Redesigning a minibinder against a Sulfuriferula chemotaxis protein

The target is a chemotaxis protein from Sulfuriferula, possibly just one domain of it.

Target sequence: MQDNQTMGAQLQQLLTAISIHGNQHVLEIERDLAQTNSLLEEAIRKLGESFLSIHQGLSSHQNLAADLLDGQSGEELTRLQAEINQHINAAITGLQFQDMTSQLITKMTKHIAELHDVFAVMDRPDRQIPAVADEADILAIVNAMNADLQRQRLIFDDVSRKKVTQQHLDSGDIELF

Starting binder: MSEEREVTPEDVRRFFRAAARFRRRFLRAAERNPGDPERIARAYRRLYEEFIEDLEEIEFFRRLLR

Structure prediction before any mutation:
Amino acid sequence: MQDNQTMGAQLQQLLTAISIHGNQHVLEIERDLAQTNSLLEEAIRKLGESFLSIHQGLSSHQNLAADLLDGQSGEELTRLQAEINQHINAAITGLQFQDMTSQLITKMTKHIAELHDVFAVMDRPDRQIPAVADEADILAIVNAMNADLQRQRLIFDDVSRKKVTQQHLDSGDIELF
Amino acid sequence: MSEEREVTPEDVRRFFRAAARFRRRFLRAAERNPGDPERIARAYRRLYEEFIEDLEEIEFFRRLLR
């Protein structure tokens, strides 16, 4: 019943809190990295297709310019221009992935900052274990660290929850009673 | 049953030394790899494993982590 008051129980709780808190931020970094790589692969594929099509269009334009006296040249030039414009627009769309990857990089930077904050709990001057300290003093420090990590987790979860809730409310899909 | 085996003050100090070593090594890896979250995440995973290995030298954690 009071086993959570023992030094062993408190150390186990501290290890668990460090592990869960830090590993969760690393998992989110890894998920954001995978999504970033997927977006980059798609953008590179689309840009490659667009550059190939632009290259073929330029080759056709050069050949058509050489045959300028052909009576069909005006219609072919218009079609090639429309084709080039279509691929330019596709390339511009591919560049819009930069904004999405910038947002993912910002999220990963935030998770790295939170990892620094987990370690900052252990750097507080009032959380350093003196060379000569009895068991009660050490237990109080461990309890304070556990409380600090719990508060950091709650603050982080609250900030994350606000972002999700605000996005859903802004979309107008929530009608609360 | 050995559920009531006490954690000694030295075991606690060893835990904090291991945690401090993990912290220093991670912060150094983050400083050496600014703007490279993939390397920072890999460093965290490697250093976390080494932190756990350090704790397994402490009998209480050896039983806990098995």

Every structure and binding outcome here comes from computation, and nothing has been measured.

1. Q: Binder F15, in helix 1, rests against target L11, L14 and L15. What does the swap F15→Q do? A: The variant ranks far lower than its parent, the best design so far, and cannot be placed reliably on the target. Glutamine offers a polar amide to a patch of leucines, which probably forfeits hydrophobic packing and leaves the amide without hydrogen-bond partners. The starting binder remains the parent.

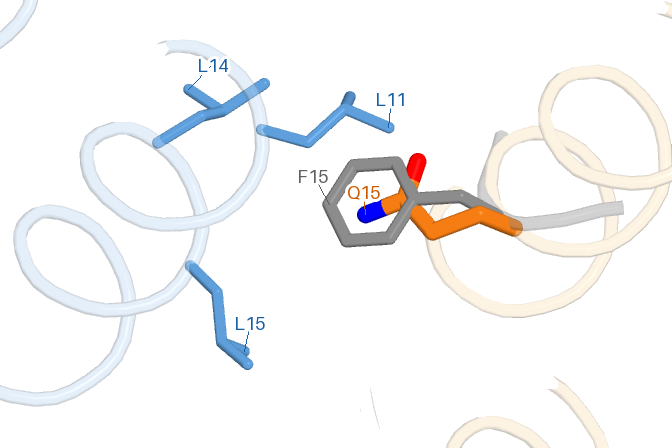
F15→Q is laid onto the parent's pose, with the old side chain gray, the new one orange, and target L11, L14 and L15 blue. Each close-up shows one of several predicted models, with close polar atoms joined by dashes; the description keeps to bonds found in a majority of the models.

2. Q: Binder V12, a turn earlier in helix 1, touches target M7, L11 and I138. How does V12→A fare? A: It is predicted to bind better. Alanine only grazes those residues, while binder F16 gains a contact with target L11. The smaller side chain may let the helix settle more comfortably, and alanine also suits a helix better than branched valine does. This variant becomes the parent.

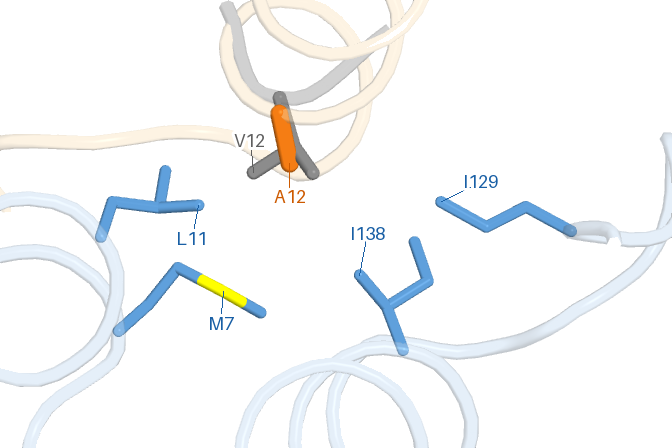
V12→A is shown with target M7, L11, I129 and I138.

3. Q: Binder A12 lightly brushes target M7, L11 and I138, binder Y48 in helix 2 hydrogen-bonds to target S19, and binder F60 in helix 3 lies against target G8. What follows from A12→I, Y48→Q and F60→S? A: Predicted binding is much worse, with no dependable pose, so the parent stays. Isoleucine may crowd a spot where trimming valine was favorable, and the other swaps remove aromatic rings from the interface. Their separate effects are unknown.

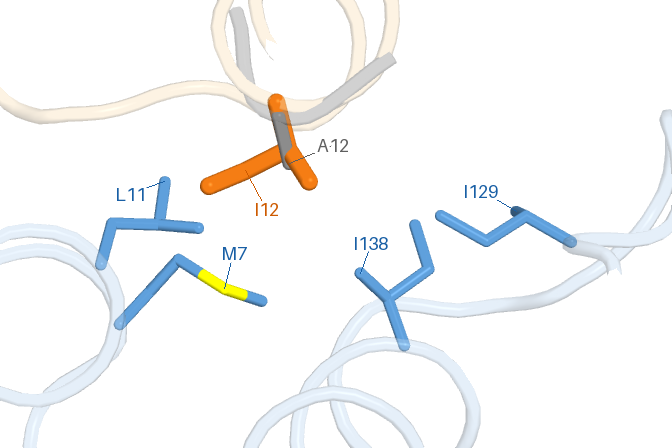
A12→I is overlaid on the parent's pose near target M7, L11, I129 and I138.

4. Q: In helix 1, binder A19 touches target M122 and binder L27 touches target H116, while binder Y48 bonds to target S19. What about A19→L, L27→E and Y48→H? A: Together they are expected to help. Binder L19 reaches target I18 and F119 as well as M122, and binder H48 keeps both the hydrogen bond and the packing with target S19. Binder E27 has little contact with target H116, and binder R23 stops packing against target D123 but retains their salt bridge. Leucine filling a hydrophobic space is a plausible source of the gain, though no swap is tested alone. All three carry forward.

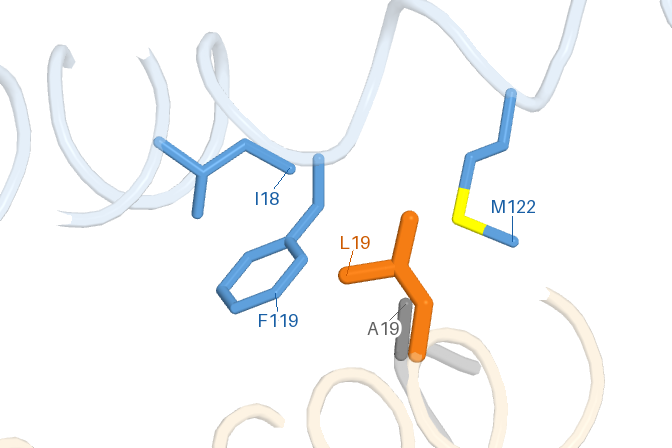
A19→L appears beside target I18, F119 and M122.

5. Q: Binder R23 lies against target F119 and forms a salt bridge with target D123. Binder H48 bonds to target S19, and binder F60 covers target G8. How do R23→Y, H48→M and F60→P compare with the parent? A: The variant ranks far lower, its position on the target is uncertain, and it is dropped. Tyrosine lacks the charge for a salt bridge, methionine is a poor hydrogen-bond partner, and proline could distort helix 3. Any of these might contribute.

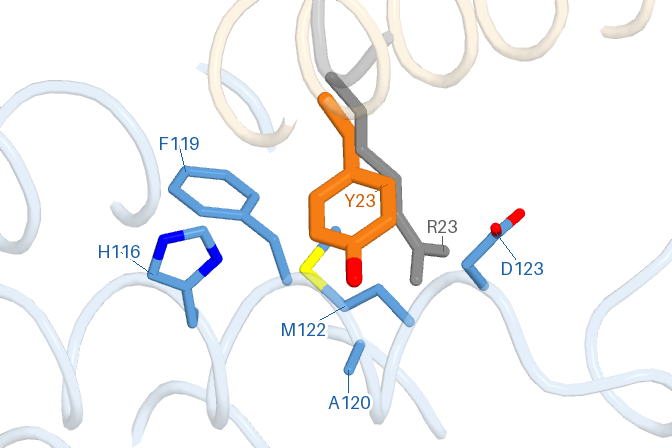
R23→Y is shown among target H116, F119, A120, M122 and D123.

6. Q: Binder R13 hydrogen-bonds to the backbone of target A131 and A133, in a loop. Binder R23 pairs with target D123, and binder L55 in helix 2 meets target L15. What comes of R13→K, R23→A and L55→I? A: They are predicted to impair binding severely, and no reliable complex emerges. Lysine keeps the charge but may not bridge backbone groups as arginine does, alanine gives up the salt bridge, and isoleucine changes the shape presented to target L15. The cause cannot be narrowed further, and the parent is kept.

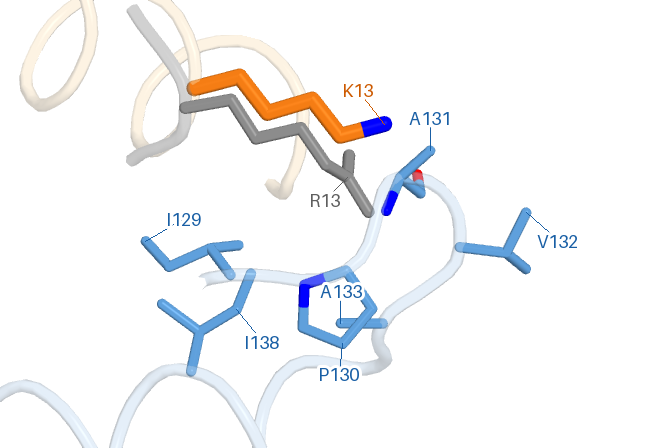
R13→K is placed on the parent's pose beside target I129, P130, A131, V132, A133 and I138.

7. Q: Binder F15 sits among target L11, L14 and L15. What is the effect of F15→Y, which adds a hydroxyl to the ring? A: This variant ranks far below the parent and has no trustworthy pose. The hydroxyl probably finds neither room nor a polar partner among the leucines. Taken with the glutamine result, this suggests a site that needs a fully nonpolar side chain. Phenylalanine stays.

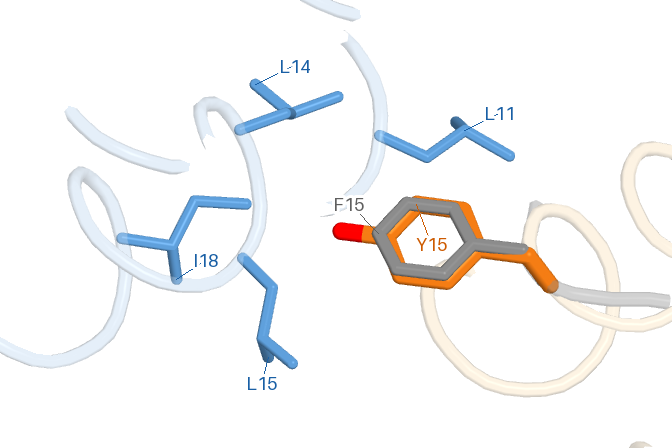
F15→Y is overlaid on the parent's pose with target L11, L14, L15 and I18.

8. Q: Binder F15 contacts the same leucines, binder H48 bonds to target S19, and binder L64 in helix 3 touches target Q12. How does a variant with F15→W, H48→L and L64→Q do? A: It is predicted to bind much worse, without a clear docking position, and is set aside. Tryptophan may be too bulky for the leucine patch. However, leucine at 48 also removes a side-chain hydrogen bond and glutamine at 64 reduces nonpolar surface, so the effect of size alone is unresolved.

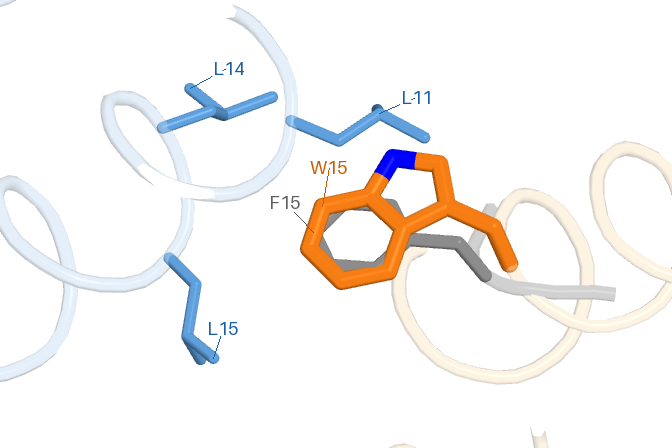
F15→W is laid onto the parent's pose next to target L11, L14 and L15.

9. Q: Binder F16 nestles among target L11, L14, I129, V142 and M145. Binder L19 touches target I18, F119 and M122, and binder L55 touches target L15. What do F16→Y, L19→I and L55→M bring? A: The combination is expected to hurt badly, and the modelled arrangement is unreliable. Each swap looks conservative, but tyrosine brings a hydroxyl into a hydrophobic pocket, and the other two reshape side chains that may already fit closely. None can be singled out, and the parent stands.

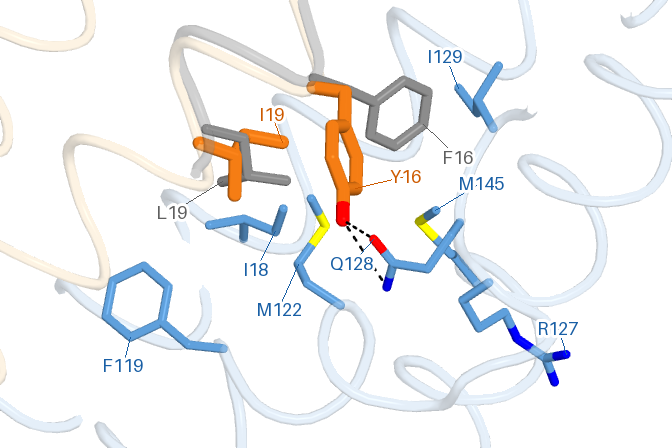
F16→Y and L19→I are shown with target I18, F119, M122, R127, Q128, I129 and M145.

10. Q: Binder E6, in the loop before helix 1, has no lasting contact with the target. What does E6→D do? A: The ranking is essentially unchanged. Aspartate hydrogen-bonds to the backbone of target M7 and G8, and binder V7 gains a contact with target L11. The aspartate also sits near the negative charge of target E135, so repulsion may offset the new bonds. The swap is not adopted here.

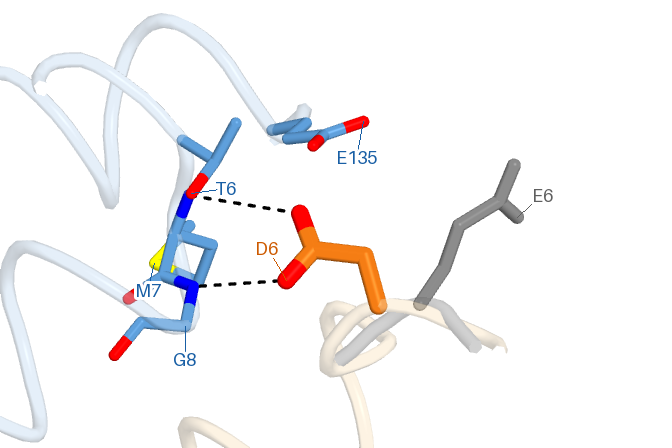
E6→D appears with target T6, M7, G8 and E135.

11. Q: Along helix 1, binder F15 meets target L11, L14 and L15, binder L19 meets target I18, F119 and M122, and binder F22 meets target F119. What happens with F15→L, L19→K and F22→Y? A: The variant ranks far lower, and the prediction cannot settle on a pose. Lysine puts a charge into hydrophobic surroundings, which is likely costly. The smaller side chain at 15 and the added hydroxyl at 22 may matter too. The parent is unchanged.

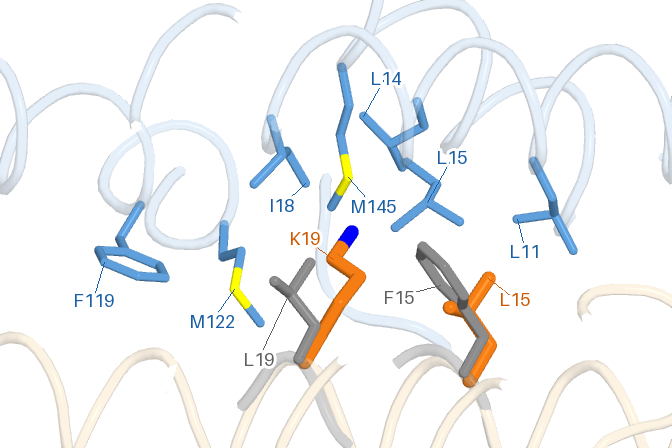
L19→K and F15→L are overlaid on the parent's pose among target L11, L14, L15, I18, F119, M122 and M145.

12. Q: Binder P9, early in helix 1, touches target E135. Binder F16 occupies the pocket that includes target I129, V142 and M145, and binder L65 in helix 3 just reaches target L15. How do P9→K, F16→E and L65→K fare? A: They are predicted to impair binding heavily, leaving no credible pose, and are discarded. Burying glutamate in a nonpolar pocket is the likeliest problem, since a charge pays dearly for leaving water, but the lysines are not tested separately.

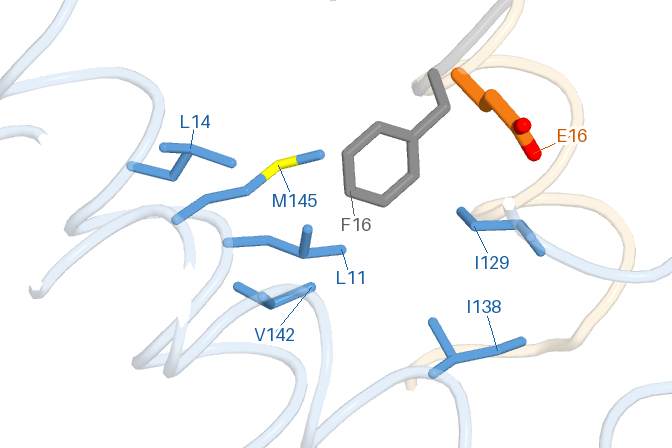
F16→E is set on the parent's pose amid target L11, L14, I129, I138, V142 and M145.

13. Q: Binder V7, in the opening loop, touches target M7 and G8. In helix 2, binder E38 touches target L33, and binder Y44 spans target G22, V26, L115 and F119. What results from V7→I, E38→G and Y44→T? A: The variant ranks well below the parent, a large drop, and its placement is doubtful. Threonine is probably too short to cover the surface that tyrosine does, and glycine may loosen helix 2. With the effects entangled, none of the swaps is kept.

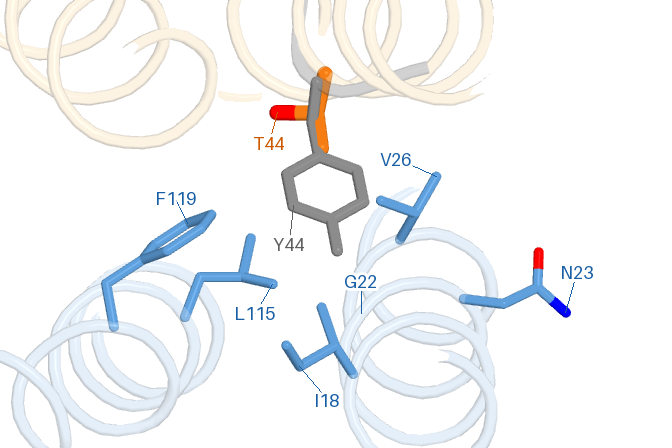
Y44→T is shown against target I18, G22, N23, V26, L115 and F119.

14. Q: Binder V7 lies against target M7 and G8. What does V7→A do on its own? A: Predicted binding stays about level. Alanine still touches target M7, binder E6 gains a hydrogen bond to the backbone of target G8, and binder A12 now contacts target L11. Small adjustments nearby seem to make up for the shorter side chain. The parent keeps valine.

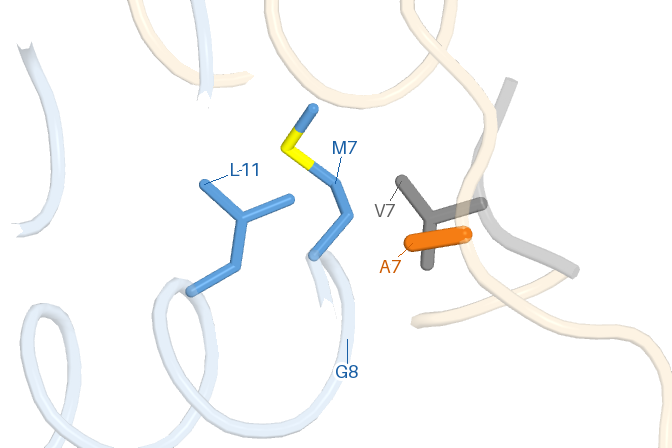
V7→A is drawn with target M7, G8 and L11.

15. Q: Binder V7 touches target M7 and G8. In helix 2, binder R45 rests on target V26 and forms a salt bridge with target E30, while binder R46 has no persistent target contact. What about V7→I, R45→L and R46→E? A: These swaps are expected to hurt greatly. Binder I7 adds a contact with target L11, binder L45 still touches target V26, and binder E46 stays clear of the target, but the salt bridge is gone. That loss, along with a more negative helix near target E30, may explain the drop, although no swap is isolated. The parent stays.

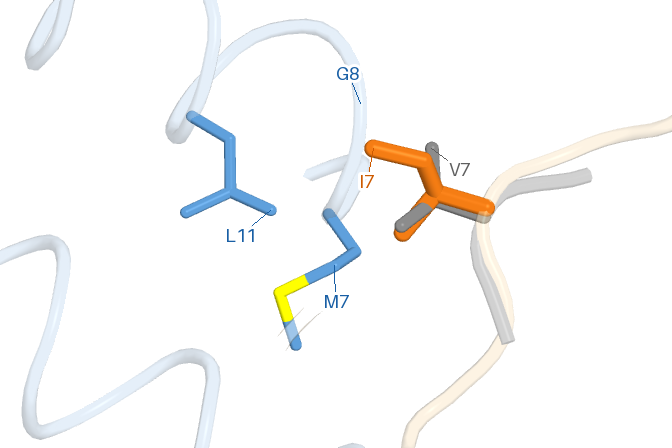
V7→I appears next to target M7, G8 and L11.

16. Q: Binder V7 contacts target M7 and G8. In helix 2, binder P37 contacts target M108, and binder A41 skims target V26 and I29. How does a variant with V7→L, P37→A and A41→R rank? A: It ranks far lower, with no convincing pose, and is not kept. Arginine may be too long and too polar for the space beside those hydrophobic target residues, though the other swaps could share responsibility.

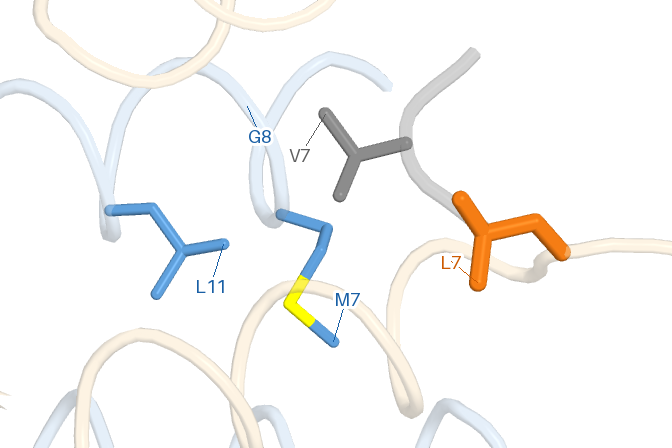
V7→L is laid onto the parent's pose near target M7, G8 and L11.

17. Q: Binder E6 has no lasting target contact, binder F16 touches target L11, L14, I129, V142 and M145, and binder R23 touches target F119 and pairs with target D123. What follows from E6→D, F16→L and R23→K? A: The set is predicted to improve binding. Binder D6 again bonds to the backbone of target M7 and G8, close to target E135. Binder L16 contacts only target I129 and V142, while binder K23 keeps the F119 contact and the salt bridge and adds target M122. Elsewhere, binder V7 gains target L11, binder R13 gains target I138, binder L19 loses target F119, and binder E27 lies near the like charge of target D123. Because E6→D alone makes little difference, the gain may come from position 16, position 23 or the combination, perhaps through an easier fit of helix 1. This variant becomes the parent.

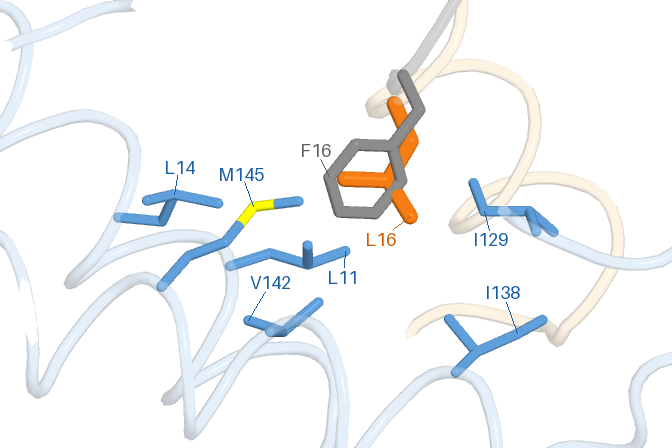
F16→L is shown among target L11, L14, I129, I138, V142 and M145.

18. Q: In this parent, binder V7 touches target M7, G8 and L11. What does V7→A do here? A: The variant ranks about the same. Alanine keeps only target M7, and binder A12 picks up target L11, which may compensate. As before, valine's extra bulk appears dispensable, but with no gain the parent is retained.

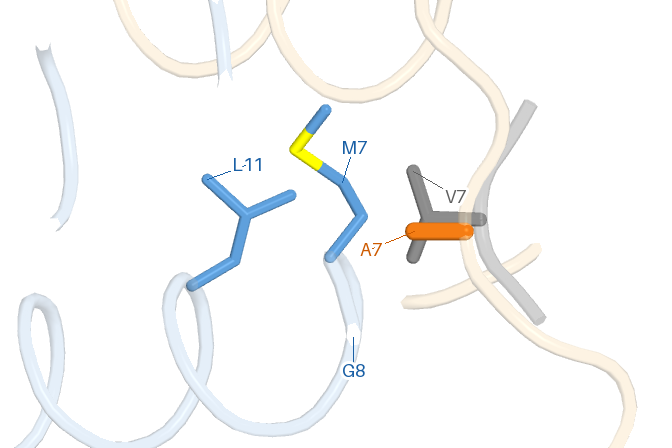
V7→A is shown beside target M7, G8 and L11.

The best design overall is variant 17, which carries E6→D, V12→A, F16→L, A19→L, R23→K, L27→E and Y48→H. It ranks far higher than the starting binder, and its interface is predicted with confidence.

Final binder: MSEERDVTPEDARRFLRALARFKRRFERAAERNPGDPERIARAYRRLHEEFIEDLEEIEFFRRLLR

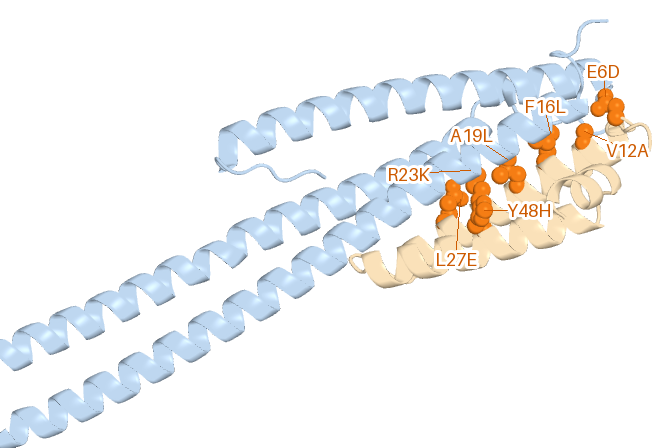
The whole final complex shows the target in pale blue and the binder in pale orange, with side chains that differ from the start as orange spheres.

The predictions favor a binder that covers this target's hydrophobic helical surface with closely fitting nonpolar side chains. The clearest preferences are phenylalanine at binder position 15, against target L11, L14 and L15, and a small alanine at position 12. Position 7 accepts valine or alanine. Evidence from combined swaps supports leucine at 16, facing target I129 and V142, leucine at 19, facing target I18 and M122, and tyrosine at 44, across target G22, V26, L115 and F119. Binder F22 and F26 also cover target F119, and binder F51, L55 and F61 surround target L15, though none is tested alone.

Around that core, the higher-ranking designs keep their polar partners: lysine or arginine at binder position 23 for target D123, arginine at 45 for target E30, histidine or tyrosine at 48 for target S19, and arginine at 13 for the target loop backbone near A133. The predictions argue against polar groups at 15, even a single hydroxyl. More tentatively, they disfavor charges at 16 or 19, extra bulk at 12 or 41, a small residue at 44, and the loss of either salt bridge.